# Shaping a minibinder against a DUF2249 protein

Our starting design is a helical minibinder of 83 residues, set against a DUF2249 domain-containing protein.

Target: MSSIEIHRNREDAGAAGGTGCACGGHDEGTPEVDVQTIPHAVRHAAIFGMLDGIRPGFALILSATHDPVPLLQQLDERSHGIFDVEYLDRGPERWRLHIRRRPVG

Starting design: QSEREELEELWRAAKEKIEELERLYEKYGPDIFYGLEEYLERFKNAKSFEDFSSEKEMLTDLATFMGNFQILRFYKKKAEKKQ

Co-folded model of the target and the binder:
């Protein structure tokens, strides 16, 4: 066994084509908000305001420089069962979370 | 105090973009959001940051508004690519 190649993420674009790139198109239809652009004093409240404001079936991607565990805990307490959360990236430079408001039904 | 400075900068930047934000909301907003009009009207009617920031909820609403502006710009760019 060997942990041989830590391939650069960007290498798949050019040469081989089709190397999992078919899966990478999922995020093209979802807006991404960099949480660092939100003033720290109101950051969590503003994120909840945005999430509460989108209609069912819509989603946001939150991009942060830290794993936003406190935010996600508060979201779950506040709105249990209303949003689906999935990590798209787990750092170390960026944590990106796909948060979708579940359709009514 | 530095939190106030950040909010003042955010307010000032938002005022520069108010007409664009109105157009984006009217075209894309109702299909994506609930009730963003109230935030827009309060923001337009504020004469200064001090007037706008007199209530804590308004500061939170401003930050929410700016986040929603980024979302609306995303949908504009997406629509422009699908000529």
């Amino acid at each position: 066994m060997s942990s041989i190649e830590i391939h650069r993420n960007r290498e798949d674009a050019g040469a081989a084509g089709g190397t999992g790139c078919a899966c990478g198109g999922h995020d093209e239809g979802t807006p991404e908000v960099d949480v660092q652009t939100i003033p720290h004093a109101v950051r969590h409240a503003a994120i909840f305001g945005m999430l509460d404001g989108i209609r069912p079936g819509f989603a946001l991607i939150l991009s942060a420089t830290h794993d936003p565990v406190p935010l996600l805990q508060q979201l779950d307490e506040r709105s249990h069962g209303i949003f689906d959360v999935e990590y798209l990236d787990r750092g170390p430079e960026r944590w990106r979370l796909h948060i979708r408001r579940r359709p009514v039904g | 105090q530095s939190e106030r400075e950040e909010l003042e900068e955010l307010w000032r930047a938002a005022k520069e973009k108010i007409e664009e934000l109105e157009r984006l909301y009217e075209k894309y907003g109702p299909d994506i959001f609930y009730g963003l009009e109230e935030y827009l009207e309060r923001f337009k009617n504020a004469k200064s940051f001090e007037d706008f920031s007199s209530e804590k909820e308004m500061l939170t609403d401003l930050a929410t508004f700016m986040g929603n502006f980024q979302i609306l710009r995303f949908y504009k760019k997406k629509a422009e690519k699908k000529q």

All structures and binding effects here are computed predictions, not measurements.

The binder's first helix rests Glu3 on target Ala41, and Leu7 and Leu10 on target Pro39. Binder Ile32 and Tyr34 form backbone hydrogen bonds with target Arg55 and Gly53, respectively. The fourth helix lies across a largely nonpolar surface that includes target Pro31, Val33 and Met50.

## Design 1

Problem: What happens if we change alanine 63 to isoleucine in the binder's fourth helix?

Solution: The design is predicted to bind worse. Ala63 only grazes target Ile38, Val42 and Ala46, whereas isoleucine presses on target Ile6, Ile38, Pro39 and Ala46. New contacts appear elsewhere, but the first helix loses target Pro39 and Ala41, suggesting that the bulk shifts the binder.

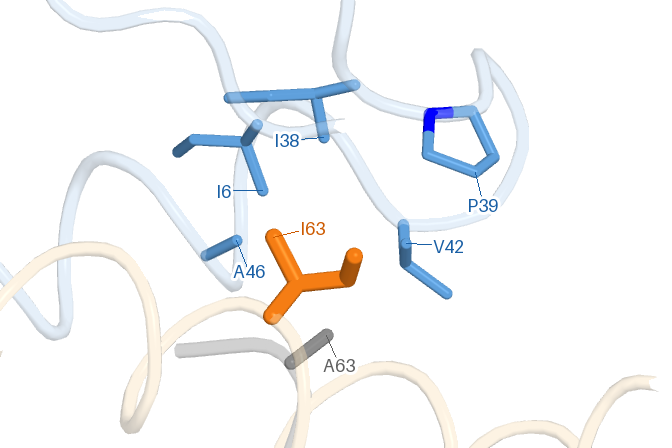
Alanine 63 (gray) to isoleucine (orange), with target Ile6, Ile38, Pro39, Val42 and Ala46 in blue. Dashes in these pictures mark polar contacts in a single prediction; the description keeps to bonds found in a majority of the models.

## Design 2

Problem: What about reversing a first-helix charge, glutamate 6 to lysine?

Solution: The mutation is predicted to be neutral and is not kept. Glu6 brushes target Pro39 and His40, while lysine finds no lasting partner. Binder Glu3 gains a hydrogen bond to the target's His40 backbone, without evident net benefit.

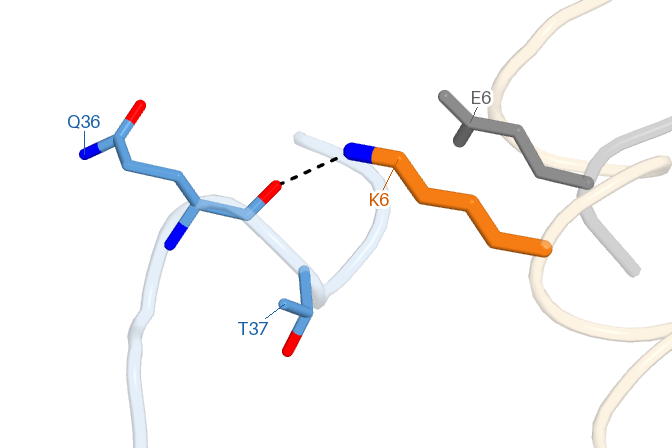
Glutamate 6 to lysine, with target Gln36 and Thr37.

## Design 3

Problem: Does it matter if we shorten two loop residues, glutamate 37 to aspartate and glutamate 55 to aspartate?

Solution: The pair is favored by the calculation, and this design becomes the running best. Neither position steadily touches the target before or after, so contacts do not explain the gain, and neither mutation can be credited alone.

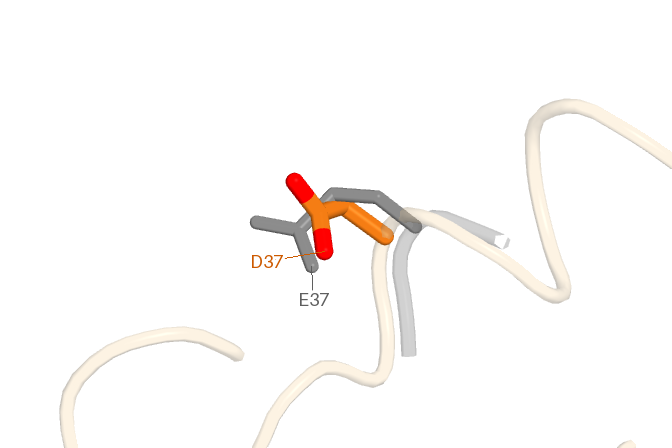
Glutamate 37 to aspartate, with no target residue near enough to draw.

## Design 4

Problem: How does the fourth helix respond to changing glycine 67 to leucine?

Solution: This design is predicted to bind far better and becomes the running best. Glycine scarcely reaches target Val33 and Met50. Leucine nestles among target Val33, Val35, Ile38, Ala46, Ile47 and Met50, while binder Ala63 and Ile71 pick up target Ile38 and Met50, respectively. Leucine probably fills a hydrophobic pocket that glycine leaves empty, shielding it from water.

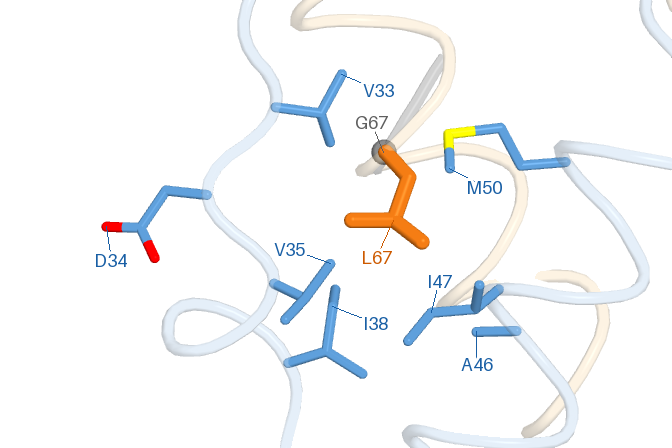
Glycine 67 to leucine, among target Val33, Val35, Ile38, Ala46, Ile47 and Met50.

## Design 5

Problem: What follows from changing tyrosine 34 to glutamate in a binder loop?

Solution: Predicted binding is about the same, and the running best stands. Glutamate gives up tyrosine's packing against target Gly53, Ile54 and Pro56, but retains target Arg55 and the backbone hydrogen bond to Gly53. The backbone may matter more here than the ring.

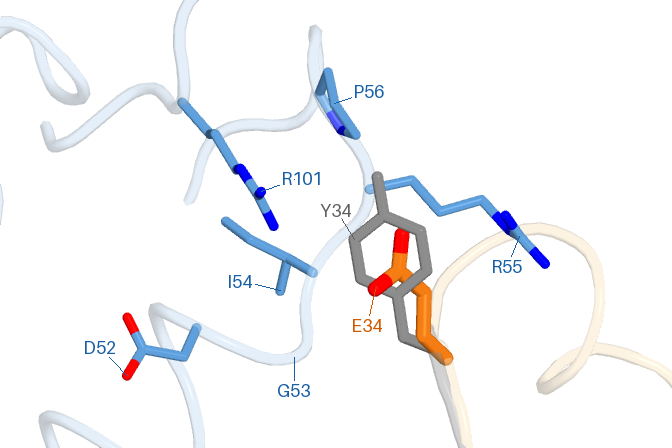
Tyrosine 34 to glutamate, beside target Gly53, Ile54, Arg55 and Pro56.

## Design 6

Problem: And leucine 10 to alanine, in the first helix?

Solution: A much weaker binder is expected. Leucine rests on target Pro39, while alanine makes no steady contact. That nonpolar contact appears important, although leucine may also support the binder's own fold.

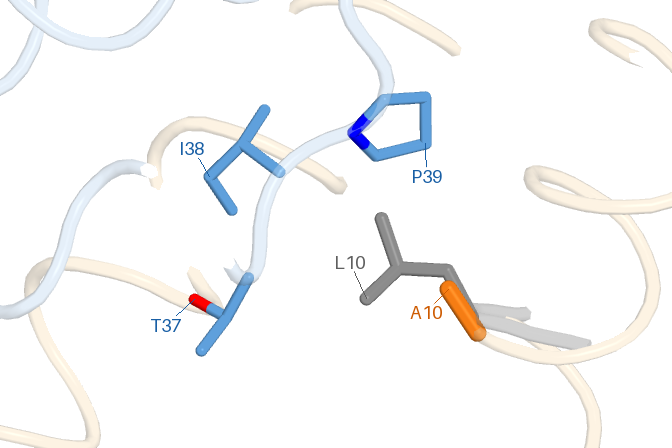
Leucine 10 to alanine, near target Thr37, Ile38 and Pro39.

## Design 7

Problem: What if the fourth helix takes both threonine 64 to alanine and tyrosine 75 to tryptophan?

Solution: The design underperforms the running best in silico. Alanine touches target Ala46 and Gly49, but loses threonine's contact with target Met50 and its hydrogen bond to the Ala46 backbone. Tryptophan only skims target Pro31, where tyrosine sits snugly. Either loss could be responsible.

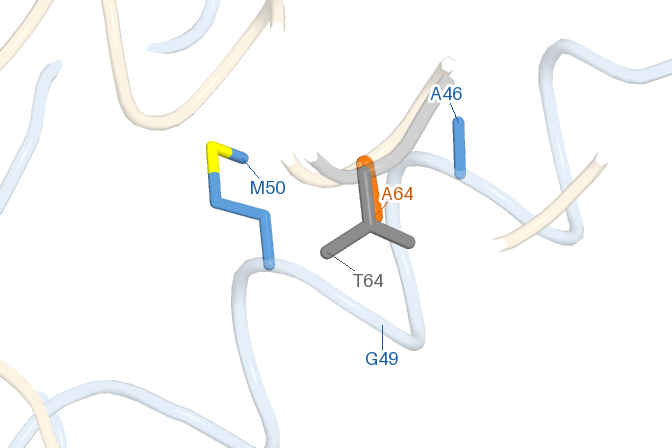
Threonine 64 to alanine, with target Ala46, Gly49 and Met50.

## Design 8

Problem: How do phenylalanine 33 to leucine, in the loop, and leucine 67 to tyrosine fare together?

Solution: They are strongly disfavored by the calculation. Binder position 33 still touches target Ile54. Tyr67 forms hydrogen bonds with target Thr37 and Ile38 but loses target Val35, Ala46 and Ile47, and binder Thr64 loses its hydrogen bond. A large ring with a polar tip probably suits this pocket poorly, though the loop mutation may contribute.

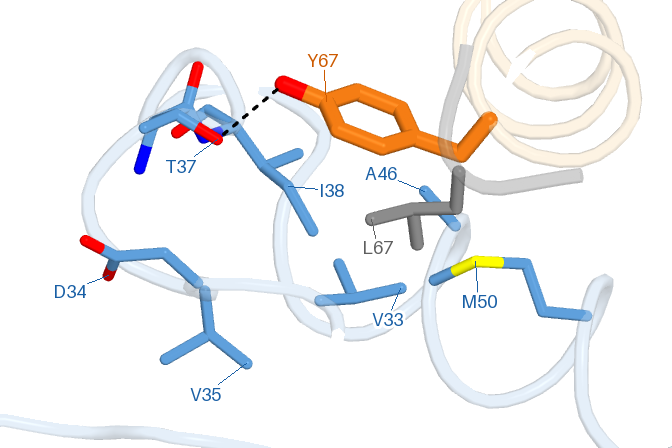
Leucine 67 to tyrosine, among target Val33, Val35, Thr37, Ile38, Ala46 and Met50.

## Design 9

Problem: What comes of glutamate 3 to glutamine, leucine 7 to glycine and leucine 67 to glycine?

Solution: The combination is predicted to be highly deleterious. In the first helix, Gln3 still meets target Ala41, but Gly7 loses target Pro39 and Val42. Gly67 vacates the pocket, undoing Design 4, which likely explains much of the drop. Glycines also tend to destabilize helices.

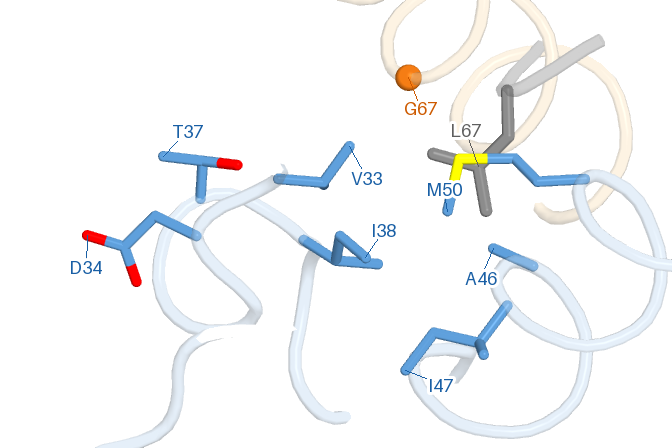
Leucine 67 to glycine, with target Val33, Ile38, Ala46, Ile47 and Met50.

## Design 10

Problem: Along the fourth helix, what about leucine 67 to phenylalanine, asparagine 68 to alanine and phenylalanine 74 to methionine?

Solution: This design is predicted to bind far worse. In the running best, Leu67 fills the pocket, Asn68 grazes target Met50, and Phe74 covers target Glu28 through Pro31. The variant cannot be placed reliably, so we can neither read its contacts nor single out a mutation.

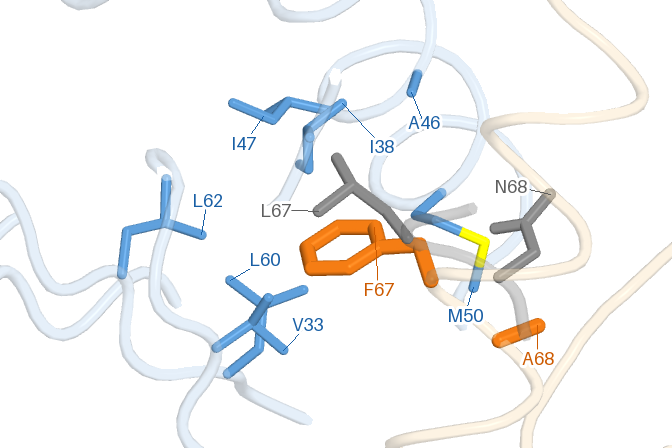
Leucine 67 to phenylalanine and asparagine 68 to alanine, with target Val33, Ile38, Met50 and Leu60.

## Design 11

Problem: What do you expect from aspartate 31 to glutamate in the first helix, with aspartate 61 to lysine and lysine 81 to alanine in the fourth?

Solution: The design outperforms the running best in silico and replaces it. Binder position 31 lightly touches target Arg55 and Phe58 either way, and glutamate also brushes target His7. The other two positions have no stable target contact. Altered charge or helix stability might help, but the contacts give no clear explanation.

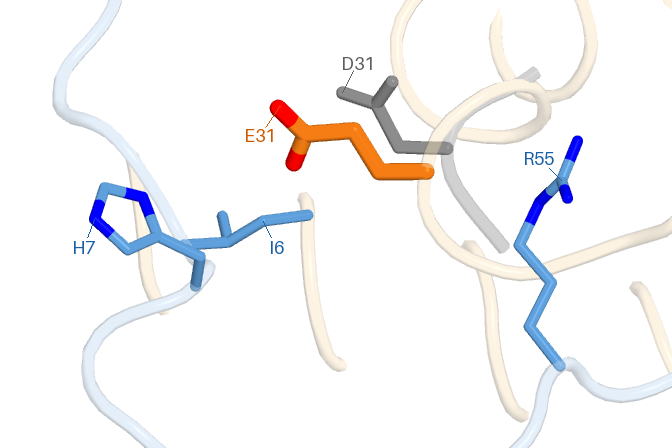
Aspartate 31 to glutamate, near target Ile6, His7 and Arg55.

## Design 12

Problem: Where do leucine 10 to phenylalanine, phenylalanine 33 to asparagine and alanine 63 to phenylalanine take us?

Solution: The calculation strongly disfavors them. Beforehand, binder Leu10 meets target Pro39, Phe33 meets target Ile54 and Arg55, and Ala63 meets target Ile38 and Val42. The new binding geometry is uncertain, so crowding at position 63 is only a guess.

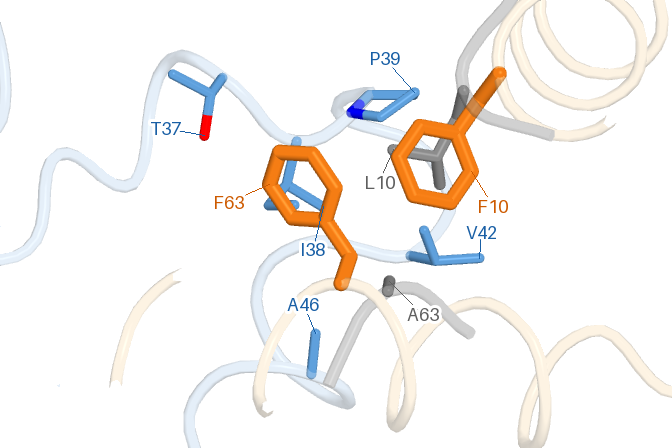
Alanine 63 and leucine 10 to phenylalanine, overlaid on the earlier pose beside target Ile38, Pro39, Val42 and Ala46.

## Design 13

Problem: How does the first helix take leucine 7 to tyrosine?

Solution: We expect a weaker binder. Leucine spans target Pro39 and Val42, whereas tyrosine keeps only Val42. A branched aliphatic side chain seems to match this patch better than a flat ring.

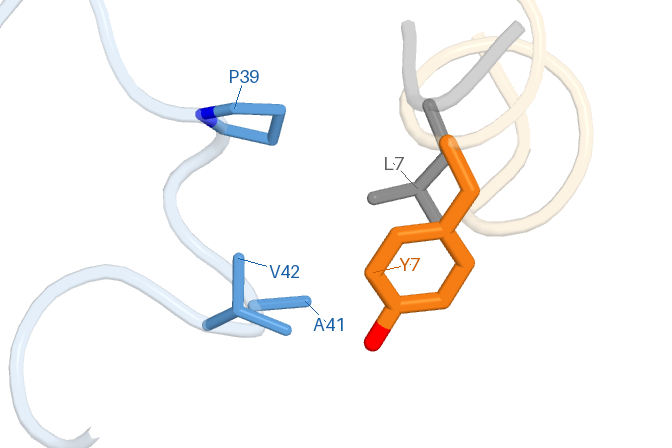
Leucine 7 to tyrosine, with target Pro39, Ala41 and Val42.

## Design 14

Problem: Late in the fourth helix, what do phenylalanine 74 to proline and lysine 82 to leucine do?

Solution: Together they are predicted to be deleterious. Phenylalanine lies across target Gly29, Thr30 and Pro31. Proline hardly reaches Pro31, and binder Tyr75 loses that contact too. Position 82 stays off the target, so the missing ring and proline's tendency to distort helices are plausible causes.

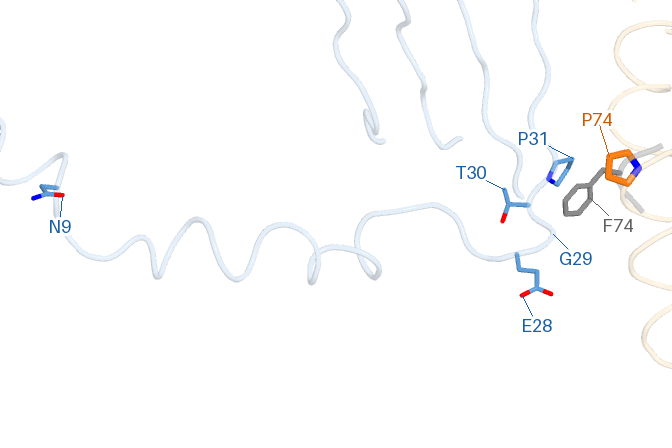
Phenylalanine 74 to proline, beside target Asn9, Glu28, Gly29, Thr30 and Pro31.

## Design 15

Problem: What results from leucine 10 to valine, isoleucine 71 to alanine and tyrosine 75 to methionine?

Solution: The design underperforms by a wide margin in silico. Val10 still touches target Pro39. In the fourth helix, both positions keep target Pro31, but Ala71 loses target Val33 and Met50, and Met75 loses target Asn9 and Phe58. Thinner nonpolar coverage probably hurts, though no mutation is isolated.

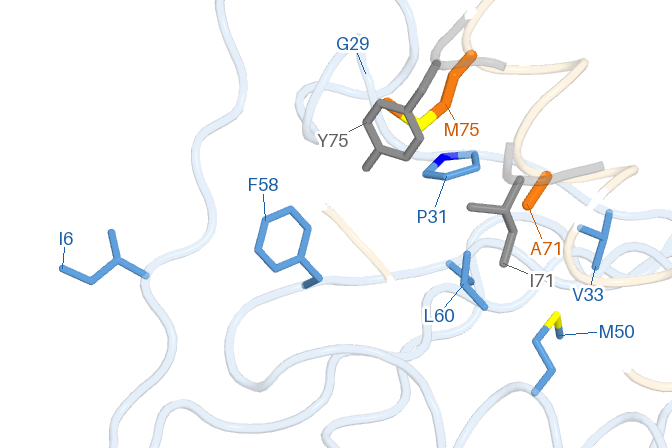
Isoleucine 71 to alanine and tyrosine 75 to methionine, with target Pro31, Val33, Met50 and Phe58.

## Design 16

Problem: What does leucine 67 to phenylalanine do on its own?

Solution: It is predicted to bind worse. Phenylalanine touches the same pocket residues as leucine, so lost partners cannot explain the result. The larger, rigid ring may simply fit less comfortably.

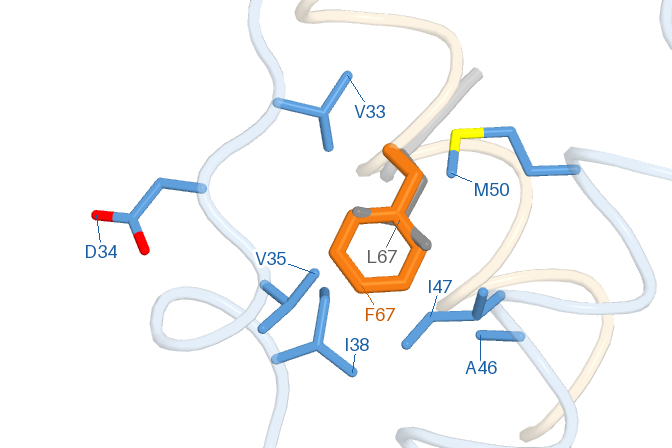
Leucine 67 to phenylalanine, among target Val33, Val35, Ile38, Ala46, Ile47 and Met50.

## What this target wants

The overall best is Design 11, predicted to bind far better than the start. It carries Glu31, Asp37, Asp55, Lys61, Leu67 and Ala81.

Final design: QSEREELEELWRAAKEKIEELERLYEKYGPEIFYGLDEYLERFKNAKSFEDFSSDKEMLTKLATFMLNFQILRFYKKKAEAKQ

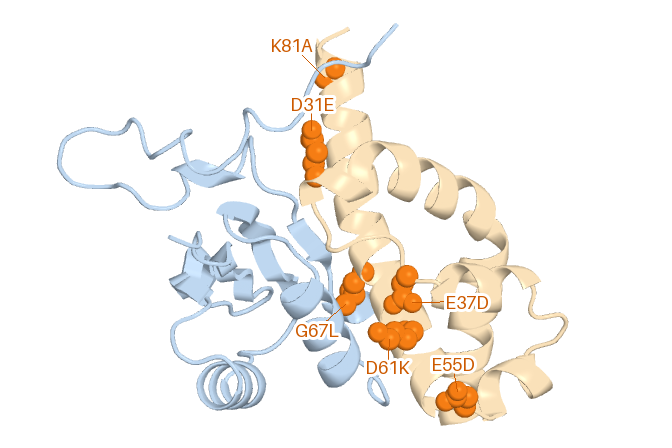
The final complex, with the target pale blue, the binder pale orange and the mutated side chains as orange spheres.

Above all, the predictions favor leucine at binder position 67, in the hydrophobic pocket around target Val33, Ile38 and Met50. Along the same helix, they favor a small Ala63, a hydrogen-bonding Thr64, a branched Ile71, and the rings of Phe74 and Tyr75 over target Pro31, although the evidence for the last four comes from combined mutations.

In the first helix, they favor leucines at positions 7 and 10 against target Pro39. Binder residues 32 to 34 supply backbone hydrogen bonds to target Gly53 and Arg55, with either tyrosine or glutamate tolerated at 34.

The calculations argue against glycine or aromatic rings at binder position 67, extra bulk at 63, tyrosine at 7, and trimming the nonpolar side chains that cover the target.